Side-chain swaps in a minibinder against a Sphingomonas RelE/ParE family toxin

The target, a RelE/ParE family toxin from a Sphingomonas type II toxin-antitoxin system: MKRVRYSDEALARIEEIHAWLVEQAGSNTADRVVAALTERCDSLATFPHRGTPRPESRPYLRTIPYKRRYVIGYRVDDGQVTILGILGAGQDLDVLTDD

The starting minibinder, 89 residues long: NKNHALFVFTIVLLLIKSGYVESKAEIKKALKRLAKKYKAKIDDQLLKDMVDLLDEFLKKDQAGDDSLTVKDAIAKAMELIAESAERNQ

Predicted structure:
Amino acid sequence: MKRVRYSDEALARIEEIHAWLVEQAGSNTADRVVAALTERCDSLATFPHRGTPRPESRPYLRTIPYKRRYVIGYRVDDGQVTILGILGAGQDLDVLTDD
Amino acid sequence: NKNHALFVFTIVLLLIKSGYVESKAEIKKALKRLAKKYKAKIDDQLLKDMVDLLDEFLKKDQAGDDSLTVKDAIAKAMELIAESAERNQ
Repeated sequence: MKRVRYSDEALARIEEIHAWLVEQAGSNTADRVVAALTERCDSLATFPHRGTPRPESRPYLRTIPYKRRYVIGYRVDDGQVTILGILGAGQDLDVLTDD
Repeated sequence: NKNHALFVFTIVLLLIKSGYVESKAEIKKALKRLAKKYKAKIDDQLLKDMVDLLDEFLKKDQAGDDSLTVKDAIAKAMELIAESAERNQ
């Protein structure tokens, strides 16, 4: 198993997603959706190469979808997976940073 | 009913996973700071229970022990939050 870590950008995006969901769907829904996103991100500890490589954006970037609403961007390194960001559907992957 | 306790717990869990929180004292400080920031209502017993759960997670994570996953920790936190709601009825 690989250790899953979160970049500062990913943590900021998670807080932004939560704030948006509070406004759109209420606090209970926002909390549950963010918890589920976190579980999805952490699942990359096993079989981390299963995500789609995105060399057109960055050579190291992989993505997995979540609920057709979100795209989790990450990279796989020796001993760890780094969550680089979480995007809404249709967002440009170029906004992800290599942090 | 608009209590962000689960979100606050989840963020501290992520801070542990990312190496920003590395001790029980830091867990308690982060929970209190984030509870204030997000206006989460965390009574003294819930705070104690969350600190103990996150400290258990921290120690296992540092030891490379994966017997308490993020999913498990979140499920246990939901139980603690439900118990807190019951106490405050």

The site covers two helical stretches of the target, D8 to V22 and S27 to D42, plus the strand from R3 to Y6. The binder lays its first helix across this surface, with further contacts from its loops and other three helices. All structures and binding effects here are computed from a model's assessment of the interface, and none is measured.

Every swap is in the binder. Each variant is built on, and compared with, the working design, meaning the best one so far.

F7->N replaces a helix 1 phenylalanine that rests against target E15, H18 and V34. For this variant, the predicted strength of binding shrinks sharply. The model cannot place the binder with confidence, probably because a small amide leaves bare the surface that the ring covered.

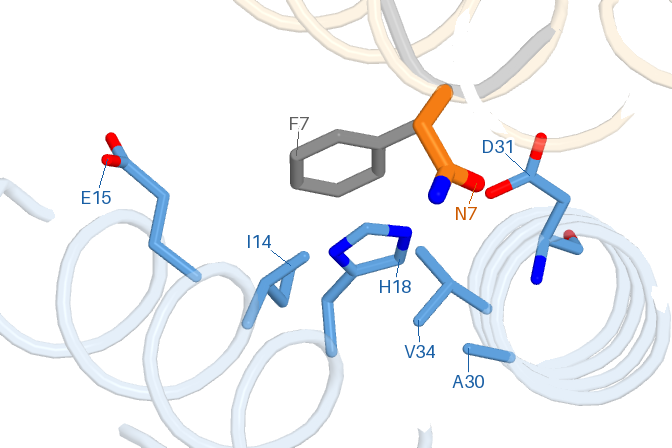
F7->N laid onto the earlier design's pose, with the old side chain gray, the new one orange and target residues, including E15, H18 and V34, blue. Only one of the repeated predictions is pictured each time, with dashes for its possible hydrogen bonds; the text goes by what most predictions agree on, which may be fewer bonds.

Y20->K changes a loop tyrosine that hydrogen bonds to target D8 and leans on target L11. If this swap is made, binding is likely to be much better, and K20 enters the working design. The lysine forms a salt bridge with target D8 and keeps the leucine contact. The gain could come from the charge pair, from relieving the loop of a bulky ring, or both.

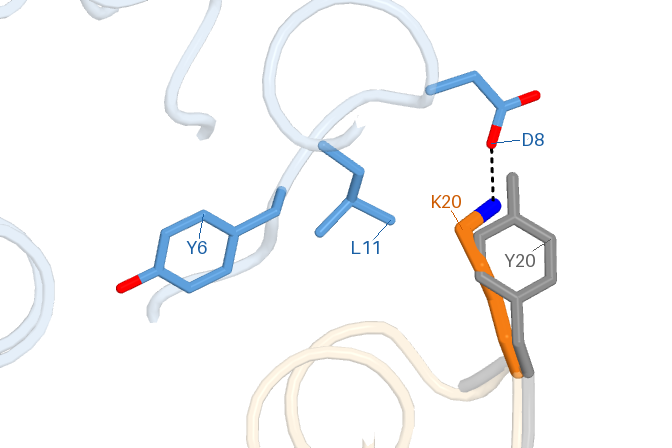
Y20->K beside target Y6, D8 and L11.

K2->R alters a residue near the binder's N terminus that touches target S27. The predicted outcome against the working design is a wash, so K2 stays. Arginine finds no lasting partner, and binder S18 loses a backbone hydrogen bond to target R5. The lysine's contact seems to count for little.

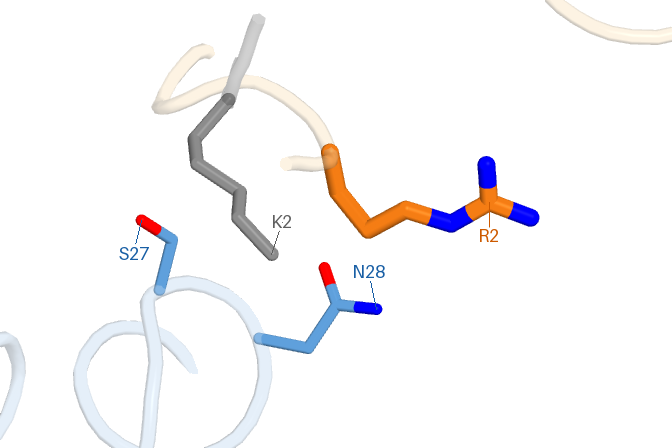
K2->R near target S27 and N28.

K17->W removes a helix 1 lysine that forms a salt bridge with target D42, lies against target V4 and Y6, and makes a backbone hydrogen bond to target R3. This binder is predicted to underperform the working design by a wide margin. No reliable bound arrangement emerges. Tryptophan gives up the charge pair and may also be too large for the space beside the strand.

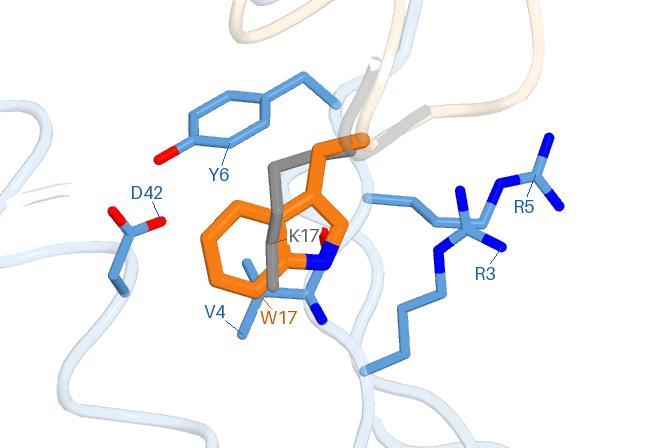
K17->W with target R3, V4, Y6 and D42.

S18->V concerns a helix 1 serine that hydrogen bonds to the backbone of target Y6 and has a backbone bond to target R5. The result is expected to be a looser binder. Valine touches target Y6 but makes neither bond, and binder K17 and K20 lose contacts too. A small hydroxyl probably suits the strand's exposed backbone better than a branched hydrocarbon does.

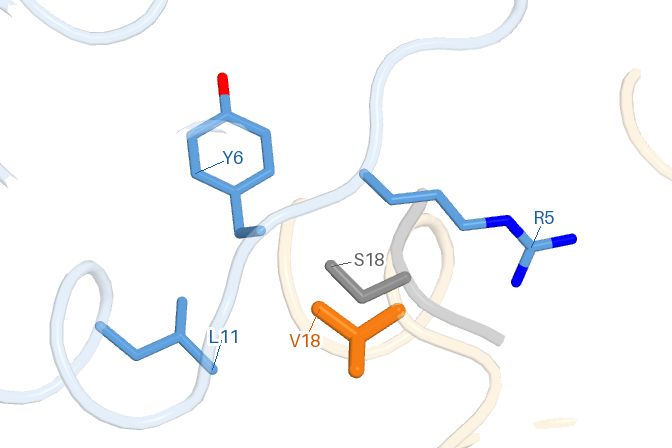
S18->V next to target R5, Y6 and L11.

T10->S takes a methyl group from the helix 1 threonine that sits against target T38. Here the predicted strength of binding drops. Serine only grazes target A35, and the backbone bond from binder S18 to target R5 disappears. The methyl likely fills a small gap between the helices.

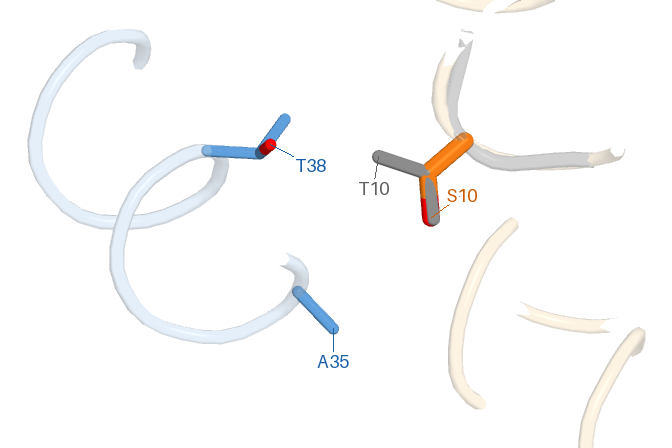
T10->S with target A35 and T38.

H4->R replaces a loop histidine that hydrogen bonds to target H18, S27 and D31 and nestles against the first two. With this swap, binding is likely to be poorer. Arginine still touches target H18, but of the three hydrogen bonds only the one to target S27 survives. It may be too long for this compact polar patch.

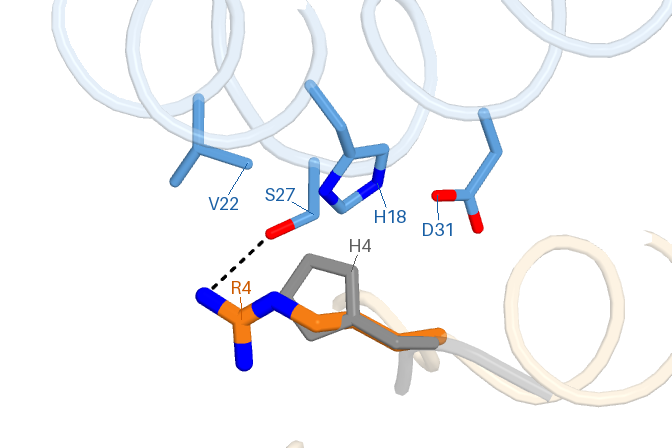
H4->R among target H18, V22, S27 and D31.

L6->Y enlarges a helix 1 leucine that contacts target D31. The computed outcome, relative to the working design, is a large loss. Tyrosine reaches both D31 and A35 on the target, but binder H4 loses its hold on target H18 and D31. The ring plausibly pushes this end of the binder out of position, costing more than the added contact earns.

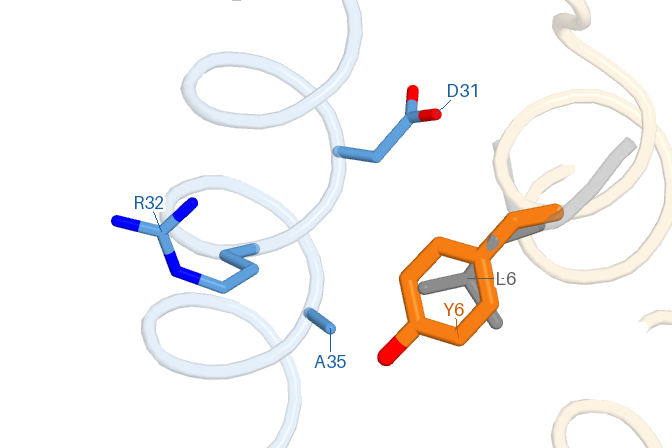
L6->Y facing target D31, R32 and A35.

I16->E puts an acid in place of a helix 1 isoleucine that only brushes target R3. The variant is predicted to fall far short of the working design, and its placement on the target is uncertain. That faint contact does not explain the loss, though the isoleucine may support the binder's own fold.

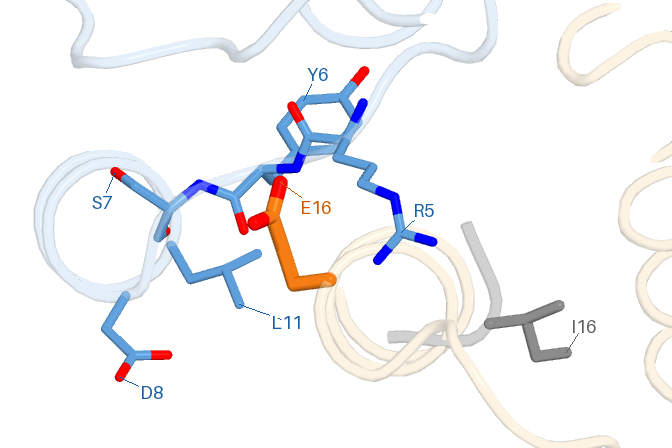
I16->E laid onto the earlier design's pose, with target R5, Y6 and D8.

K17->I returns to the lysine that spans the target's strand and D42. This one is modelled as a looser binder than the working design. Isoleucine keeps only the contact with target Y6, while elsewhere binder H4 picks up target V22. Both isoleucine and tryptophan remove the salt bridge, which suggests that hydrophobic contact cannot stand in for the charge here.

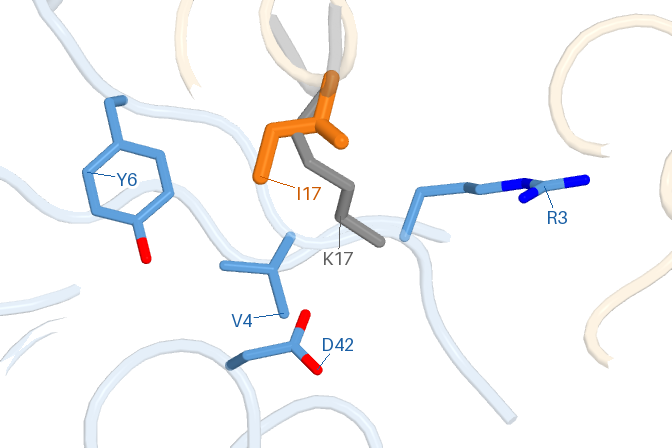
K17->I with target R3, V4, Y6 and D42.

N3->D/F7->S changes a loop asparagine that skims target D31, along with the phenylalanine covering target E15, H18 and V34. For the pair, predicted binding weakens greatly, and the model settles on no convincing complex. Losing the ring is a likely cause, given F7->N, but an acid near target D31 could contribute.

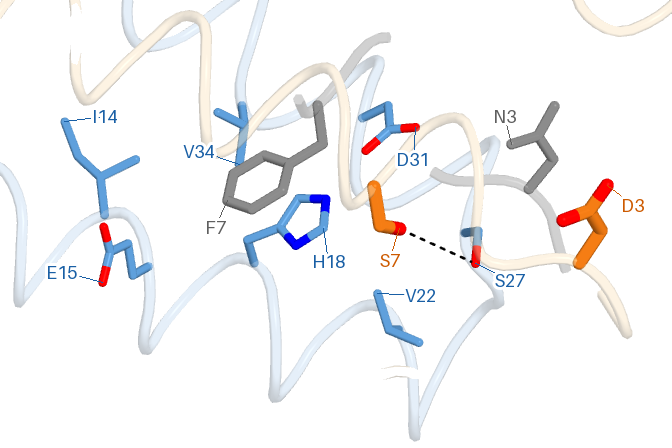
N3->D/F7->S with target E15, H18, D31 and V34.

I11->M swaps a helix 1 isoleucine that scarcely reaches target I14 and E15. If it is made, binding is likely to be better, so M11 joins K20 in the working design. Methionine settles against target E15, and the backbone hydrogen bonds along the target's strand rearrange. Its longer, unbranched chain probably reaches surface that isoleucine cannot.

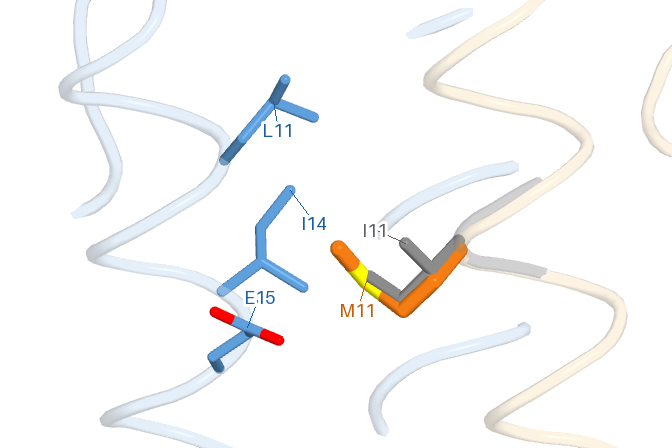
I11->M against target L11, I14 and E15.

K2->S/V70->H changes the loop lysine, now only just touching target S27, and a helix 4 valine resting on target D42. The predicted outcome is a gain, and both swaps are carried forward. Binder H70 hydrogen bonds to target T38 and lies against target T38, E39 and D42, while binder S2 merely grazes target N28 and D31. Contacts around binder H4 and F7 also shift. Histidine looks well suited to that polar patch, but neither swap is tested alone, so the credit cannot be assigned.

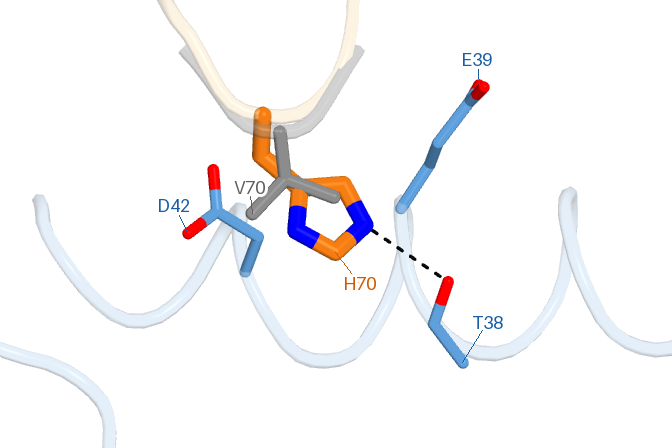
V70->H beside target T38, E39 and D42.

H4->Q replaces the histidine that now touches target H18, V22 and S27, with a hydrogen bond to that serine and a backbone bond to target D31. The variant is predicted to perform like the working design, which keeps H4. Glutamine retains the backbone bond and the contacts with target H18 and S27. Being polar and closer to histidine in length, it probably fits where arginine struggles.

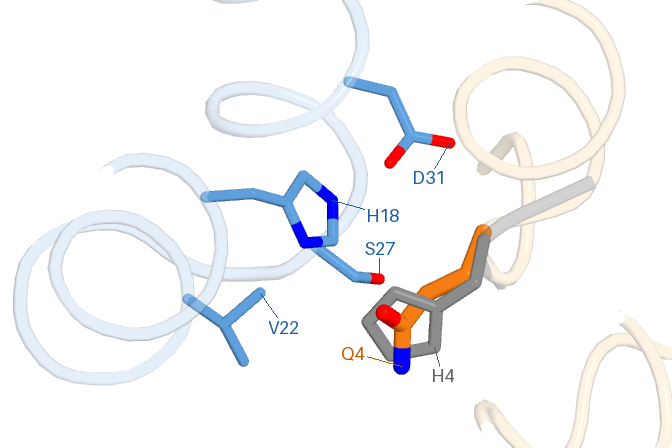
H4->Q among target H18, V22, S27 and D31.

L6->D/G19->W changes the leucine lying on target D31 and a loop glycine with no regular target contact. The resulting binder is expected to hold more loosely. Binder D6 puts a negative charge next to target D31, while binder W19 leans on target R3 and R5. Repulsion may outweigh the new packing, although the two effects are not separated.

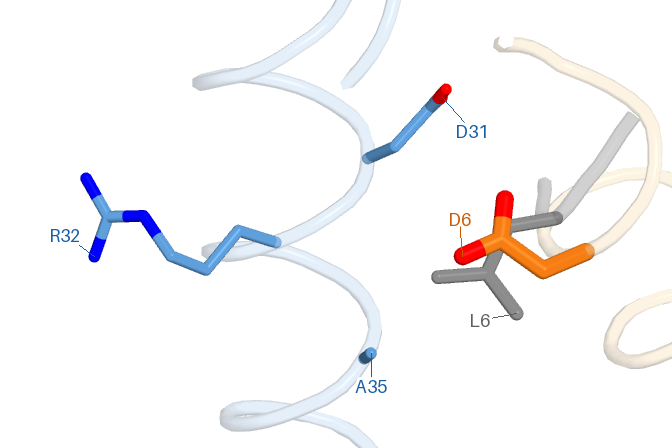
L6->D facing target D31, R32 and A35.

K20->I removes the lysine that pairs with target D8 and touches target L11. For this variant, the predicted strength of binding persists, and K20 stays. Isoleucine makes only glancing contact with either residue, so the salt bridge appears dispensable in this background. The earlier gain from Y20->K may therefore owe much to removing tyrosine.

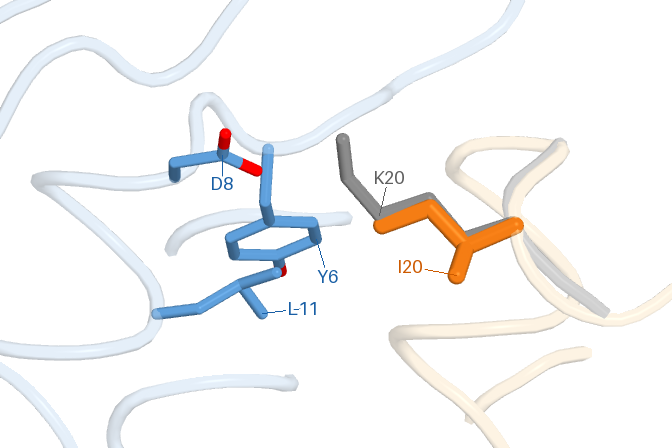
K20->I beside target Y6, D8 and L11.

L14->E puts a charge at the helix 1 leucine seated among target Y6, L11 and T38. With this swap, binding is likely to be far poorer. Glutamate still meets target Y6 and T38 but loses target L11, and new hydrogen bonds from binder H70 and K71 to target E39 do not compensate. Taking a carboxylate out of water into this largely nonpolar spot is probably expensive.

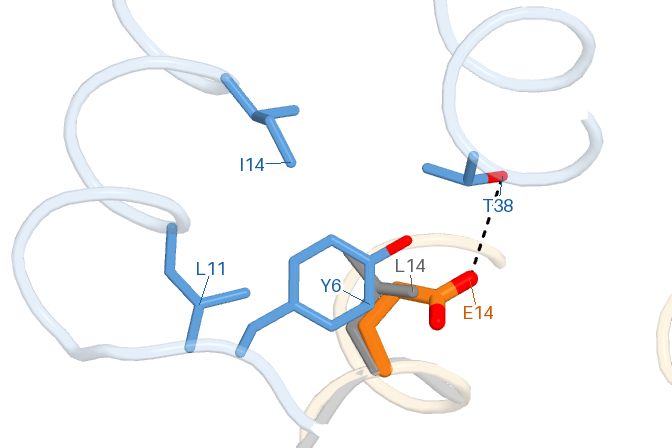
L14->E among target Y6, L11, I14 and T38.

F7->H/D61->G changes the ring on target E15, H18 and V34, plus a helix 3 aspartate that forms a salt bridge with target R3. The computed outcome is about even, so neither swap is kept. Binder H7 rests on target H18 and D31, G61 makes no steady contact, and binder L6 and Y38 pick up target R32 and H18, respectively. Histidine may preserve enough of a flat ring, and the salt bridge may be optional, but opposing effects could also cancel.

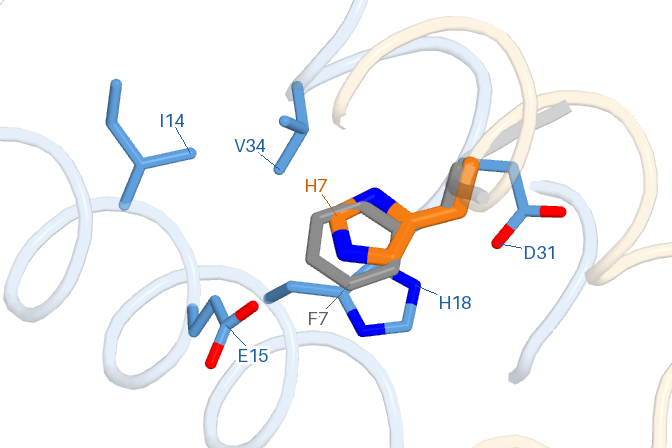
F7->H with target E15, H18, D31 and V34.

The best design overall carries K2->S/I11->M/Y20->K/V70->H. Its interface is modelled with confidence, and it is predicted to bind far better than the start.

Its sequence: NSNHALFVFTMVLLLIKSGKVESKAEIKKALKRLAKKYKAKIDDQLLKDMVDLLDEFLKKDQAGDDSLTHKDAIAKAMELIAESAERNQ

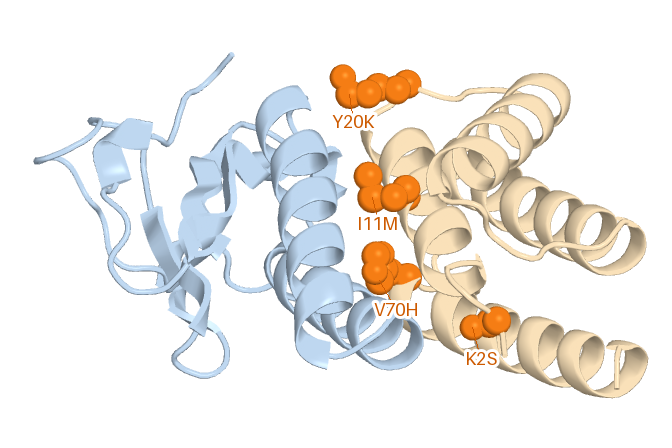
The whole final complex, target pale blue and binder pale orange, with the side chains that differ from the start as orange spheres.

For this target, the predictions favor an interface carried by a closely fitting helix 1. That means a ring at binder position 7 against target H18, leucine at 6, threonine at 10, methionine at 11, and leucine at 14 among target Y6, L11 and T38. Beside the strand, they favor lysine at 17 to pair with target D42 and serine at 18 to bond with the target's backbone.

Around that core, they favor histidine or glutamine at binder position 4, lysine or isoleucine over tyrosine at 20, and histidine at 70, judged only together with serine at 2. They argue against small polar residues at 7, tyrosine at 6, arginine at 4, hydrophobic replacements at 17 or 18, and acids at 14, 16 and probably 6.